# Tuning a Minibinder Against Dihydroneopterin Aldolase

The target is dihydroneopterin aldolase from Epsilonproteobacteria, an enzyme of folate biosynthesis. Its binding site combines hydrophobic loop residues with neighboring helices rich in charged side chains.

Target sequence: MENGELRIENNYKILIENLEFEAIIGILPEEREKTQKVIVNAEIEYENKNEFINYADVCNLIENLMKEKKFLLIEDALESIEYELTAKYPQMKSLMLKIQKPEILRNALVGVEILRKY

Starting binder sequence: MAWVEELKGLARELAESDEPVEALVERIAERAEELHEEVGEAGPAGYAVEAIKTLLAYAAERGDDPEARRFVAESLAELLEAMRERVEELAAAQ

Co-folded model of the target and the binder:
Amino acid sequence: MENGELRIENNYKILIENLEFEAIIGILPEEREKTQKVIVNAEIEYENKNEFINYADVCNLIENLMKEKKFLLIEDALESIEYELTAKYPQMKSLMLKIQKPEILRNALVGVEILRKY
Amino acid sequence: MAWVEELKGLARELAESDEPVEALVERIAERAEELHEEVGEAGPAGYAVEAIKTLLAYAAERGDDPEARRFVAESLAELLEAMRERVEELAAAQ
Repeated sequence: MENGELRIENNYKILIENLEFEAIIGILPEEREKTQKVIVNAEIEYENKNEFINYADVCNLIENLMKEKKFLLIEDALESIEYELTAKYPQMKSLMLKIQKPEILRNALVGVEILRKY
Repeated sequence: MAWVEELKGLARELAESDEPVEALVERIAERAEELHEEVGEAGPAGYAVEAIKTLLAYAAERGDDPEARRFVAESLAELLEAMRERVEELAAAQ
């Protein structure tokens, strides 16, 4: 801070907690024929000086993509969602994205999480 | 990509060939590992190879059940096309 004034960096962080919907996801026979509940959590950081990111649009993008693509793998779903988000929101500075399949195991909540910095 | 078409060809044999499932599973697994070593470990190739192995284990567990062989053949083809799409998307993002 050299010009006698403080420069304050303002970032917004979008929080998407427990976005729930039914989707075809997974590789096993039962998973290919029947939807199952998925739980998505996301955090997106972006700079205040850039175009606003609408959290409802992000939720819709995630849900629509997962329902349309019927991914075989959670990892592939994560990579595909990341690809679409980075293409649509070049102002995004970080992404945490987690997809969980709460019904797949009797006694555990399992899923995969990615964390990206741009 | 030539390796996608090669593996899809081997996968079709699960549905169409009279060859025992154990022999086909072994051939497909070996070729998938060779391709993984050629294309690298990161990204779609890495997690795709693990999914291939899971499908092959399912086929082997079911023996020569024709429904299981057909399911696995179709799932492998779909998985390989999904992997091709992700590789192309990653290349386009550069």

The binder initially uses its third and fourth helices to cover target I27, P29, L72 and L73, with salt bridges to target K69 and D76. All structures and binding outcomes described here are computed predictions, not laboratory measurements. Each variant is built from, and compared with, the best design so far, called the incumbent.

## Variant 1: Positions 71 and 83

With F to Y at position 71 and M to Q at position 83, predicted affinity rises. Binder Y71 hydrogen bonds to the target I27 backbone but gives up packing against R32. Binder Q83 hydrogen bonds to target D76, where methionine made no lasting contact, and binder R86 shifts its salt bridge from target D76 to E79. Either substitution could supply the benefit, and both are carried forward.

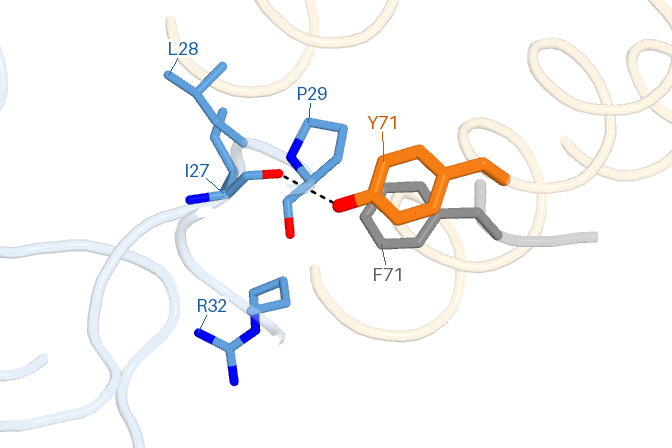
F to Y at position 71 is shown near target I27, P29 and R32, with the old side chain gray, the new one orange and target residues blue. Dashes in these pictures mark polar contacts in a single prediction; the description keeps to bonds found in a majority of the models.

## Variant 2: Position 89

Changing E to R at position 89 strengthens the modelled interaction. The incumbent's glutamate has no steady partner, whereas arginine reaches from helix 4 to rest against target Y83. Its positive charge may also suit this acidic target helix. The substitution is kept.

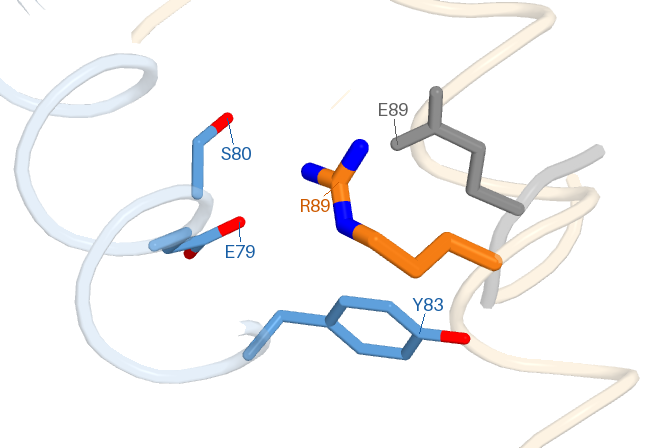
E to R at position 89 is shown beside target E79, S80 and Y83.

## Variant 3: Position 51

A to M at position 51 makes the design far less likely to bind, by the model. The alanine, on helix 3, sits against target L73. The methionine variant cannot be placed reliably, so crowding is a plausible cause but only an inference. Alanine stays.

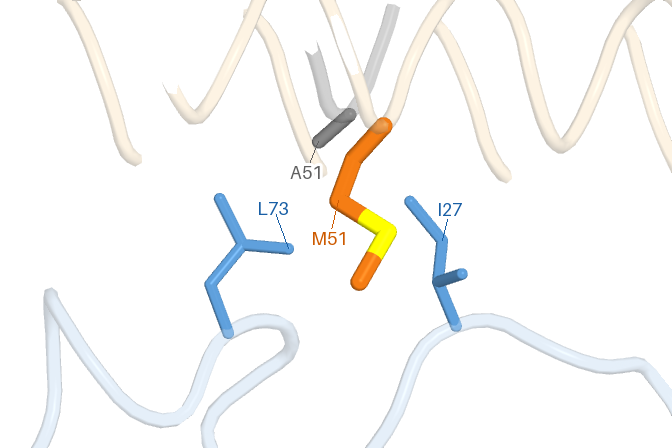
A to M at position 51 is shown with target I27 and L73.

## Variant 4: Position 79

After L to A at position 79, predicted affinity falls sharply. This helix 4 leucine also touches target L73, and without it no dependable binding arrangement emerges. Shortening the side chain probably removes important hydrophobic packing. The incumbent stands.

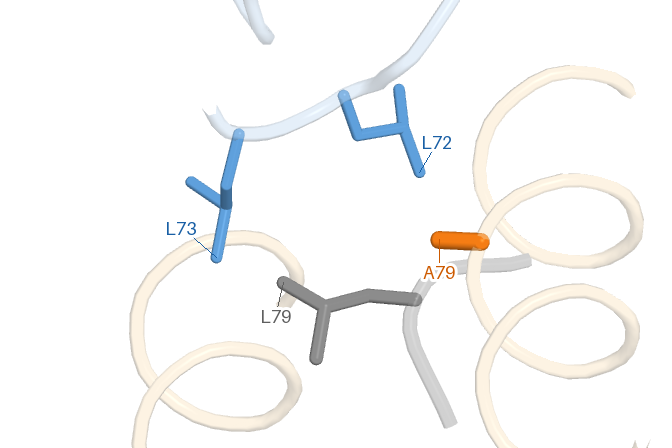
L to A at position 79 is shown with target L72 and L73.

## Variant 5: Positions 44 and 47

Combining P to I at position 44 with Y to R at position 47 weakens the modelled interaction. Loop position 44 has no steady target contact either way. Binder Y47, on helix 3, lies against target L73, E75 and D76 and hydrogen bonds to D76 and E79, whereas arginine engages only E75. A new salt bridge from binder R89 to target E79 apparently cannot compensate, and neither substitution is kept.

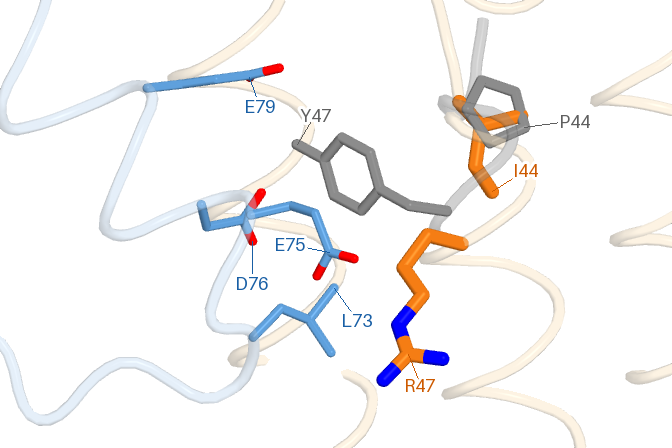
Y to R at position 47 and P to I at position 44 are shown with target L73, E75, D76 and E79.

## Variant 6: Position 47

With Y to R at position 47 alone, the modelled interface deteriorates. Arginine touches target L73 and E75 and forms salt bridges with D76 and E79, while binder R86 stops packing against target E79. The new charge pairs may not repay the cost of confining and desolvating arginine. Tyrosine remains.

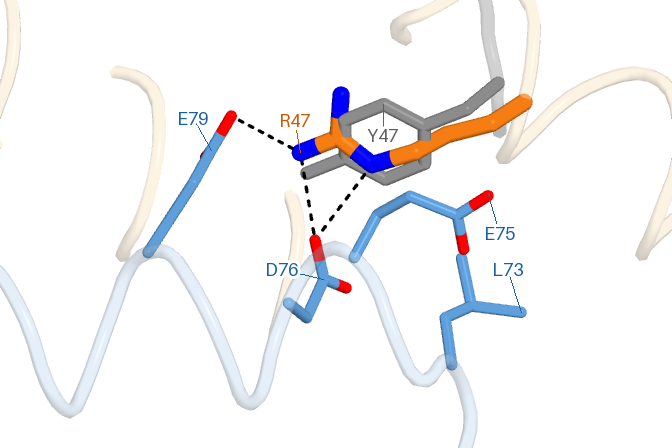
Y to R at position 47 is shown among target L73, E75, D76 and E79.

## Variant 7: Positions 71 and 75

Pairing Y to F at position 71 with S to T at position 75 makes the modelled interaction much stronger. Binder F71 still covers target P29 and R32 but lacks the hydrogen bond to I27. Binder T75 grazes target I27 as well as L72. Threonine's extra methyl group may improve the fit, or tyrosine's hydroxyl may have been costly to bury, but these modest contact changes hardly explain so large a gain. Both substitutions enter the incumbent.

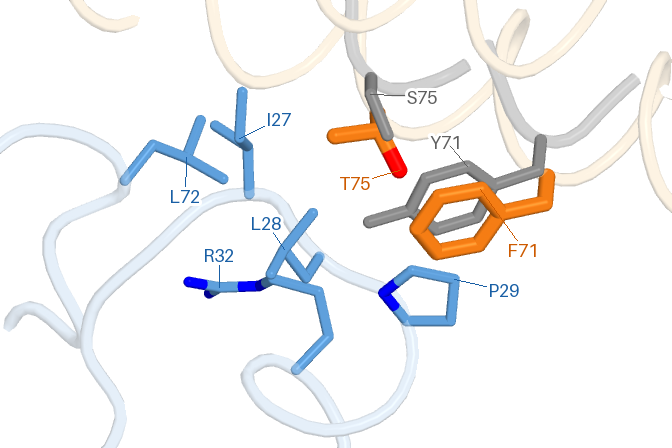
Y to F at position 71 and S to T at position 75 are shown near target I27, P29, R32 and L72.

## Variant 8: Position 82

A to Q at position 82 improves the modelled interface. Alanine only brushes target D76. Glutamine extends from helix 4 to hydrogen bond with the backbone of target K69, K70 and L72, and rests against target F71. Its amide, both donor and acceptor, seems well matched to this exposed backbone. Binder E78 also gains a salt bridge to target R32, and the variant becomes the incumbent.

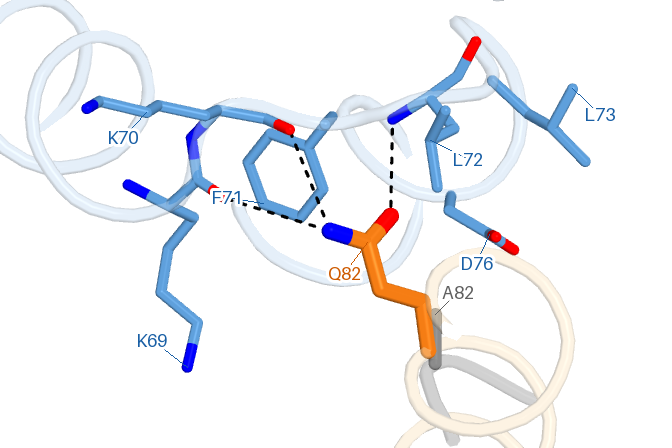
A to Q at position 82 is shown beside target K69, K70, F71 and L72.

## Variant 9: Position 47

Y to P at position 47 leaves predicted affinity about the same. Proline touches only target E75, while binder A51 shifts from target L73 to I27 and binder L79 picks up target L72. The tyrosine's contacts thus appear replaceable, suggesting that arginine brings a penalty of its own. The incumbent is retained.

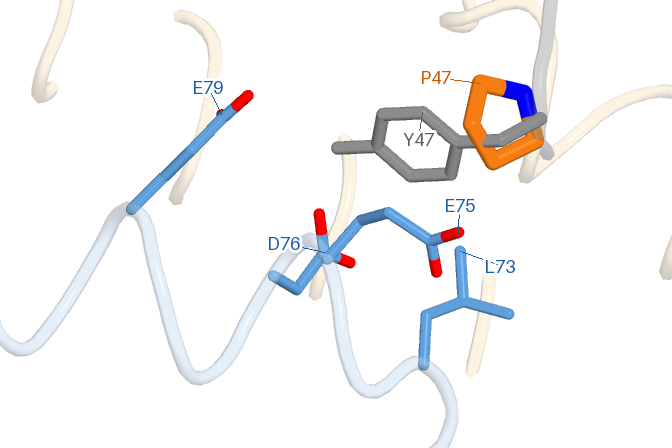
Y to P at position 47 is shown with target L73, E75, D76 and E79.

## Variant 10: Positions 47 and 86

When Y to H at position 47 accompanies R to A at position 86, predicted affinity falls. Histidine keeps a hydrogen bond to target D76, but binder positions 47 and 79 both lose target L73. Alanine at 86 removes the salt bridge to target E79. Either loss could matter, and the pair is dropped.

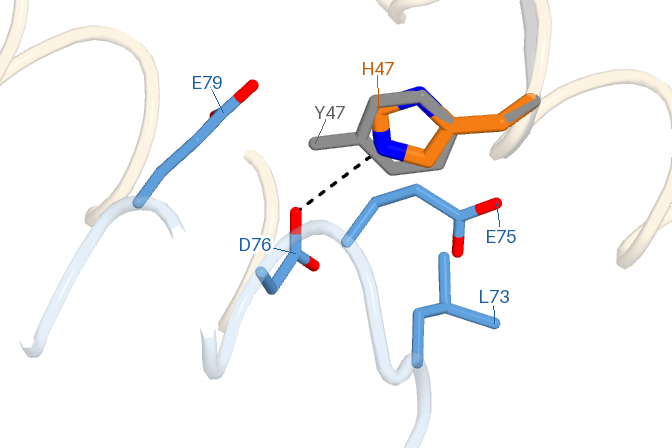
Y to H at position 47 is shown near target L73, E75, D76 and E79.

## Variant 11: Positions 23 and 47

A to E at position 23 with Y to P at position 47 makes little difference to the modelled interaction. Position 23, on helix 2, has no lasting target contact, and the rearrangement seen in variant 9 recurs. Neither substitution is adopted.

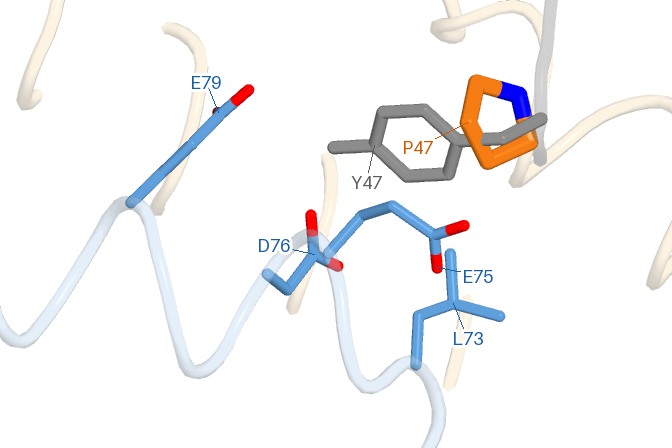
Y to P at position 47 is shown beside target L73, E75, D76 and E79.

## Variant 12: Positions 51 and 78

With A to F at position 51 and E to I at position 78, the modelled interface deteriorates badly. Phenylalanine touches target I27 and L73, while isoleucine keeps target L72 but forfeits the salt bridge to R32. Binder Q82 also loses its bond to target K70. Bulk at 51 may push the surfaces apart, consistent with variant 3, though the two effects are not separated. Both are discarded.

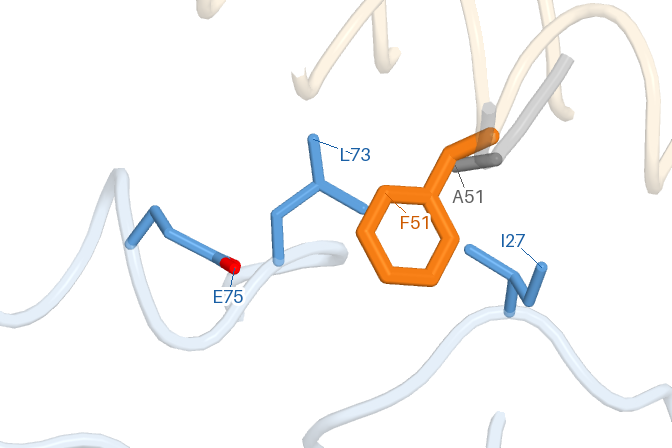
A to F at position 51 is shown with target I27, L73 and E75.

## Variant 13: Positions 78 and 89

E to W at position 78 plus R to E at position 89 makes binding less likely, by the model. Tryptophan lies against target K70 and L72 but cannot form the salt bridge to R32. Binder E89 hydrogen bonds to target S80 yet approaches the like charge of target E84. Poorer charge matching at either position could be responsible, and the incumbent holds.

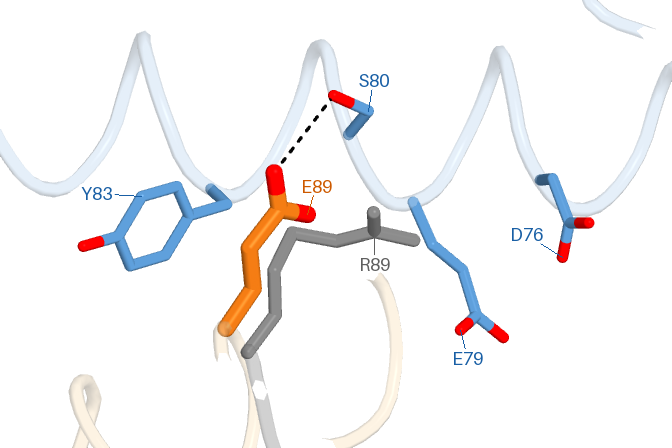
R to E at position 89 is shown near target E79, S80 and Y83.

## Variant 14: Position 45

After A to S at position 45, predicted affinity is essentially unchanged. Neither side chain steadily engages the target from this loop. Binder Y47 lets go of target L73 and D76, perhaps offset by added packing from binder A51 and L79. Alanine is retained.

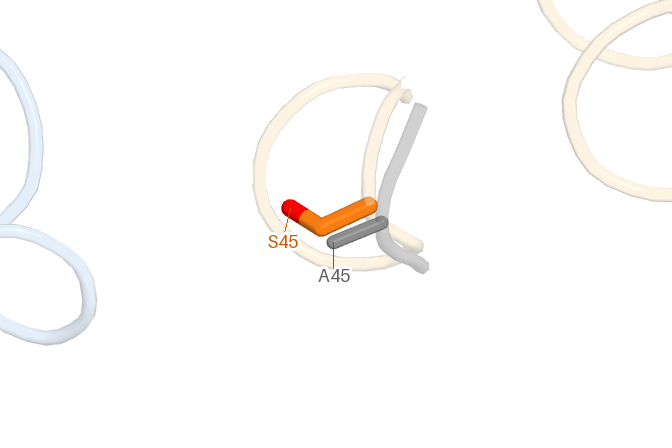
A to S at position 45 is shown, with no target residue close enough to draw.

## Variant 15: Positions 55 and 79

Together, L to Y at position 55 and L to Q at position 79 greatly weaken the modelled interaction. Tyrosine still touches target I27, and glutamine meets target L72 and L73, while binder Q82 loses its bond to target K69. A polar amide probably suits these leucines poorly, although the larger ring at 55 may contribute. Neither is kept.

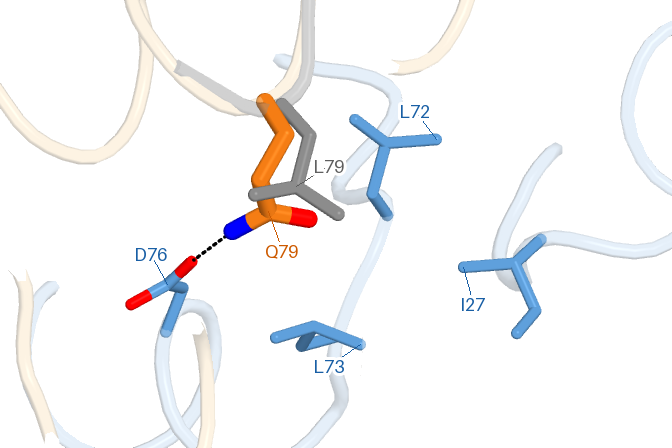
L to Q at position 79 is shown among target I27, L72, L73 and D76.

## Variant 16: Position 58

Y to A at position 58 leaves the design about as likely to bind, by the model. Packing against target P29 disappears here, while binder Y47 gains a hydrogen bond to target E79. The ring may be dispensable because binder F71 also covers target P29. The incumbent stays.

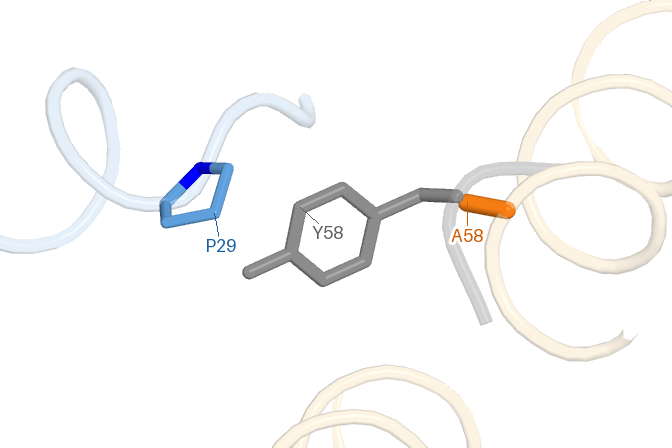
Y to A at position 58 is shown beside target P29.

## What the target wants

Variant 8 is the best design overall, with predicted affinity far above the start. It differs from the starting binder at T75, Q82, Q83 and R89, all on helix 4.

Final binder sequence: MAWVEELKGLARELAESDEPVEALVERIAERAEELHEEVGEAGPAGYAVEAIKTLLAYAAERGDDPEARRFVAETLAELLEQQRERVERLAAAQ

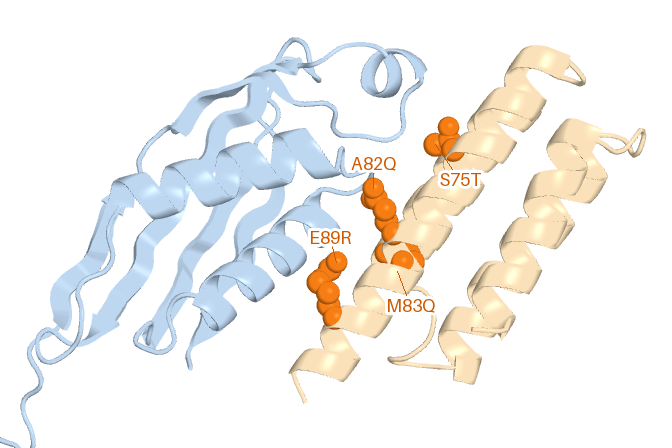
The final complex is shown with the target pale blue, the binder pale orange and side chains that differ from the start as orange spheres.

The predictions favor a closely fitted hydrophobic center, with small binder A51 and larger, nonpolar L79 against target L73. Binder T54 and L55 cover target I27, while binder F71 and T75 are favored as a pair.

Around that center, they favor glutamine at binder position 82 to reach the target backbone, and arginine at 89 beside the acidic target helix. Binder Q83 hydrogen bonds to target D76, and binder E78, E85 and R86 pair with target R32, K69 and E79 respectively, though none of these is tested alone.

Binder position 47 tolerates proline, and 58 tolerates alanine. The predictions argue against arginine at 47, bulk at 51, a short or probably a polar side chain at 79, and combinations that sacrifice the surrounding salt bridges.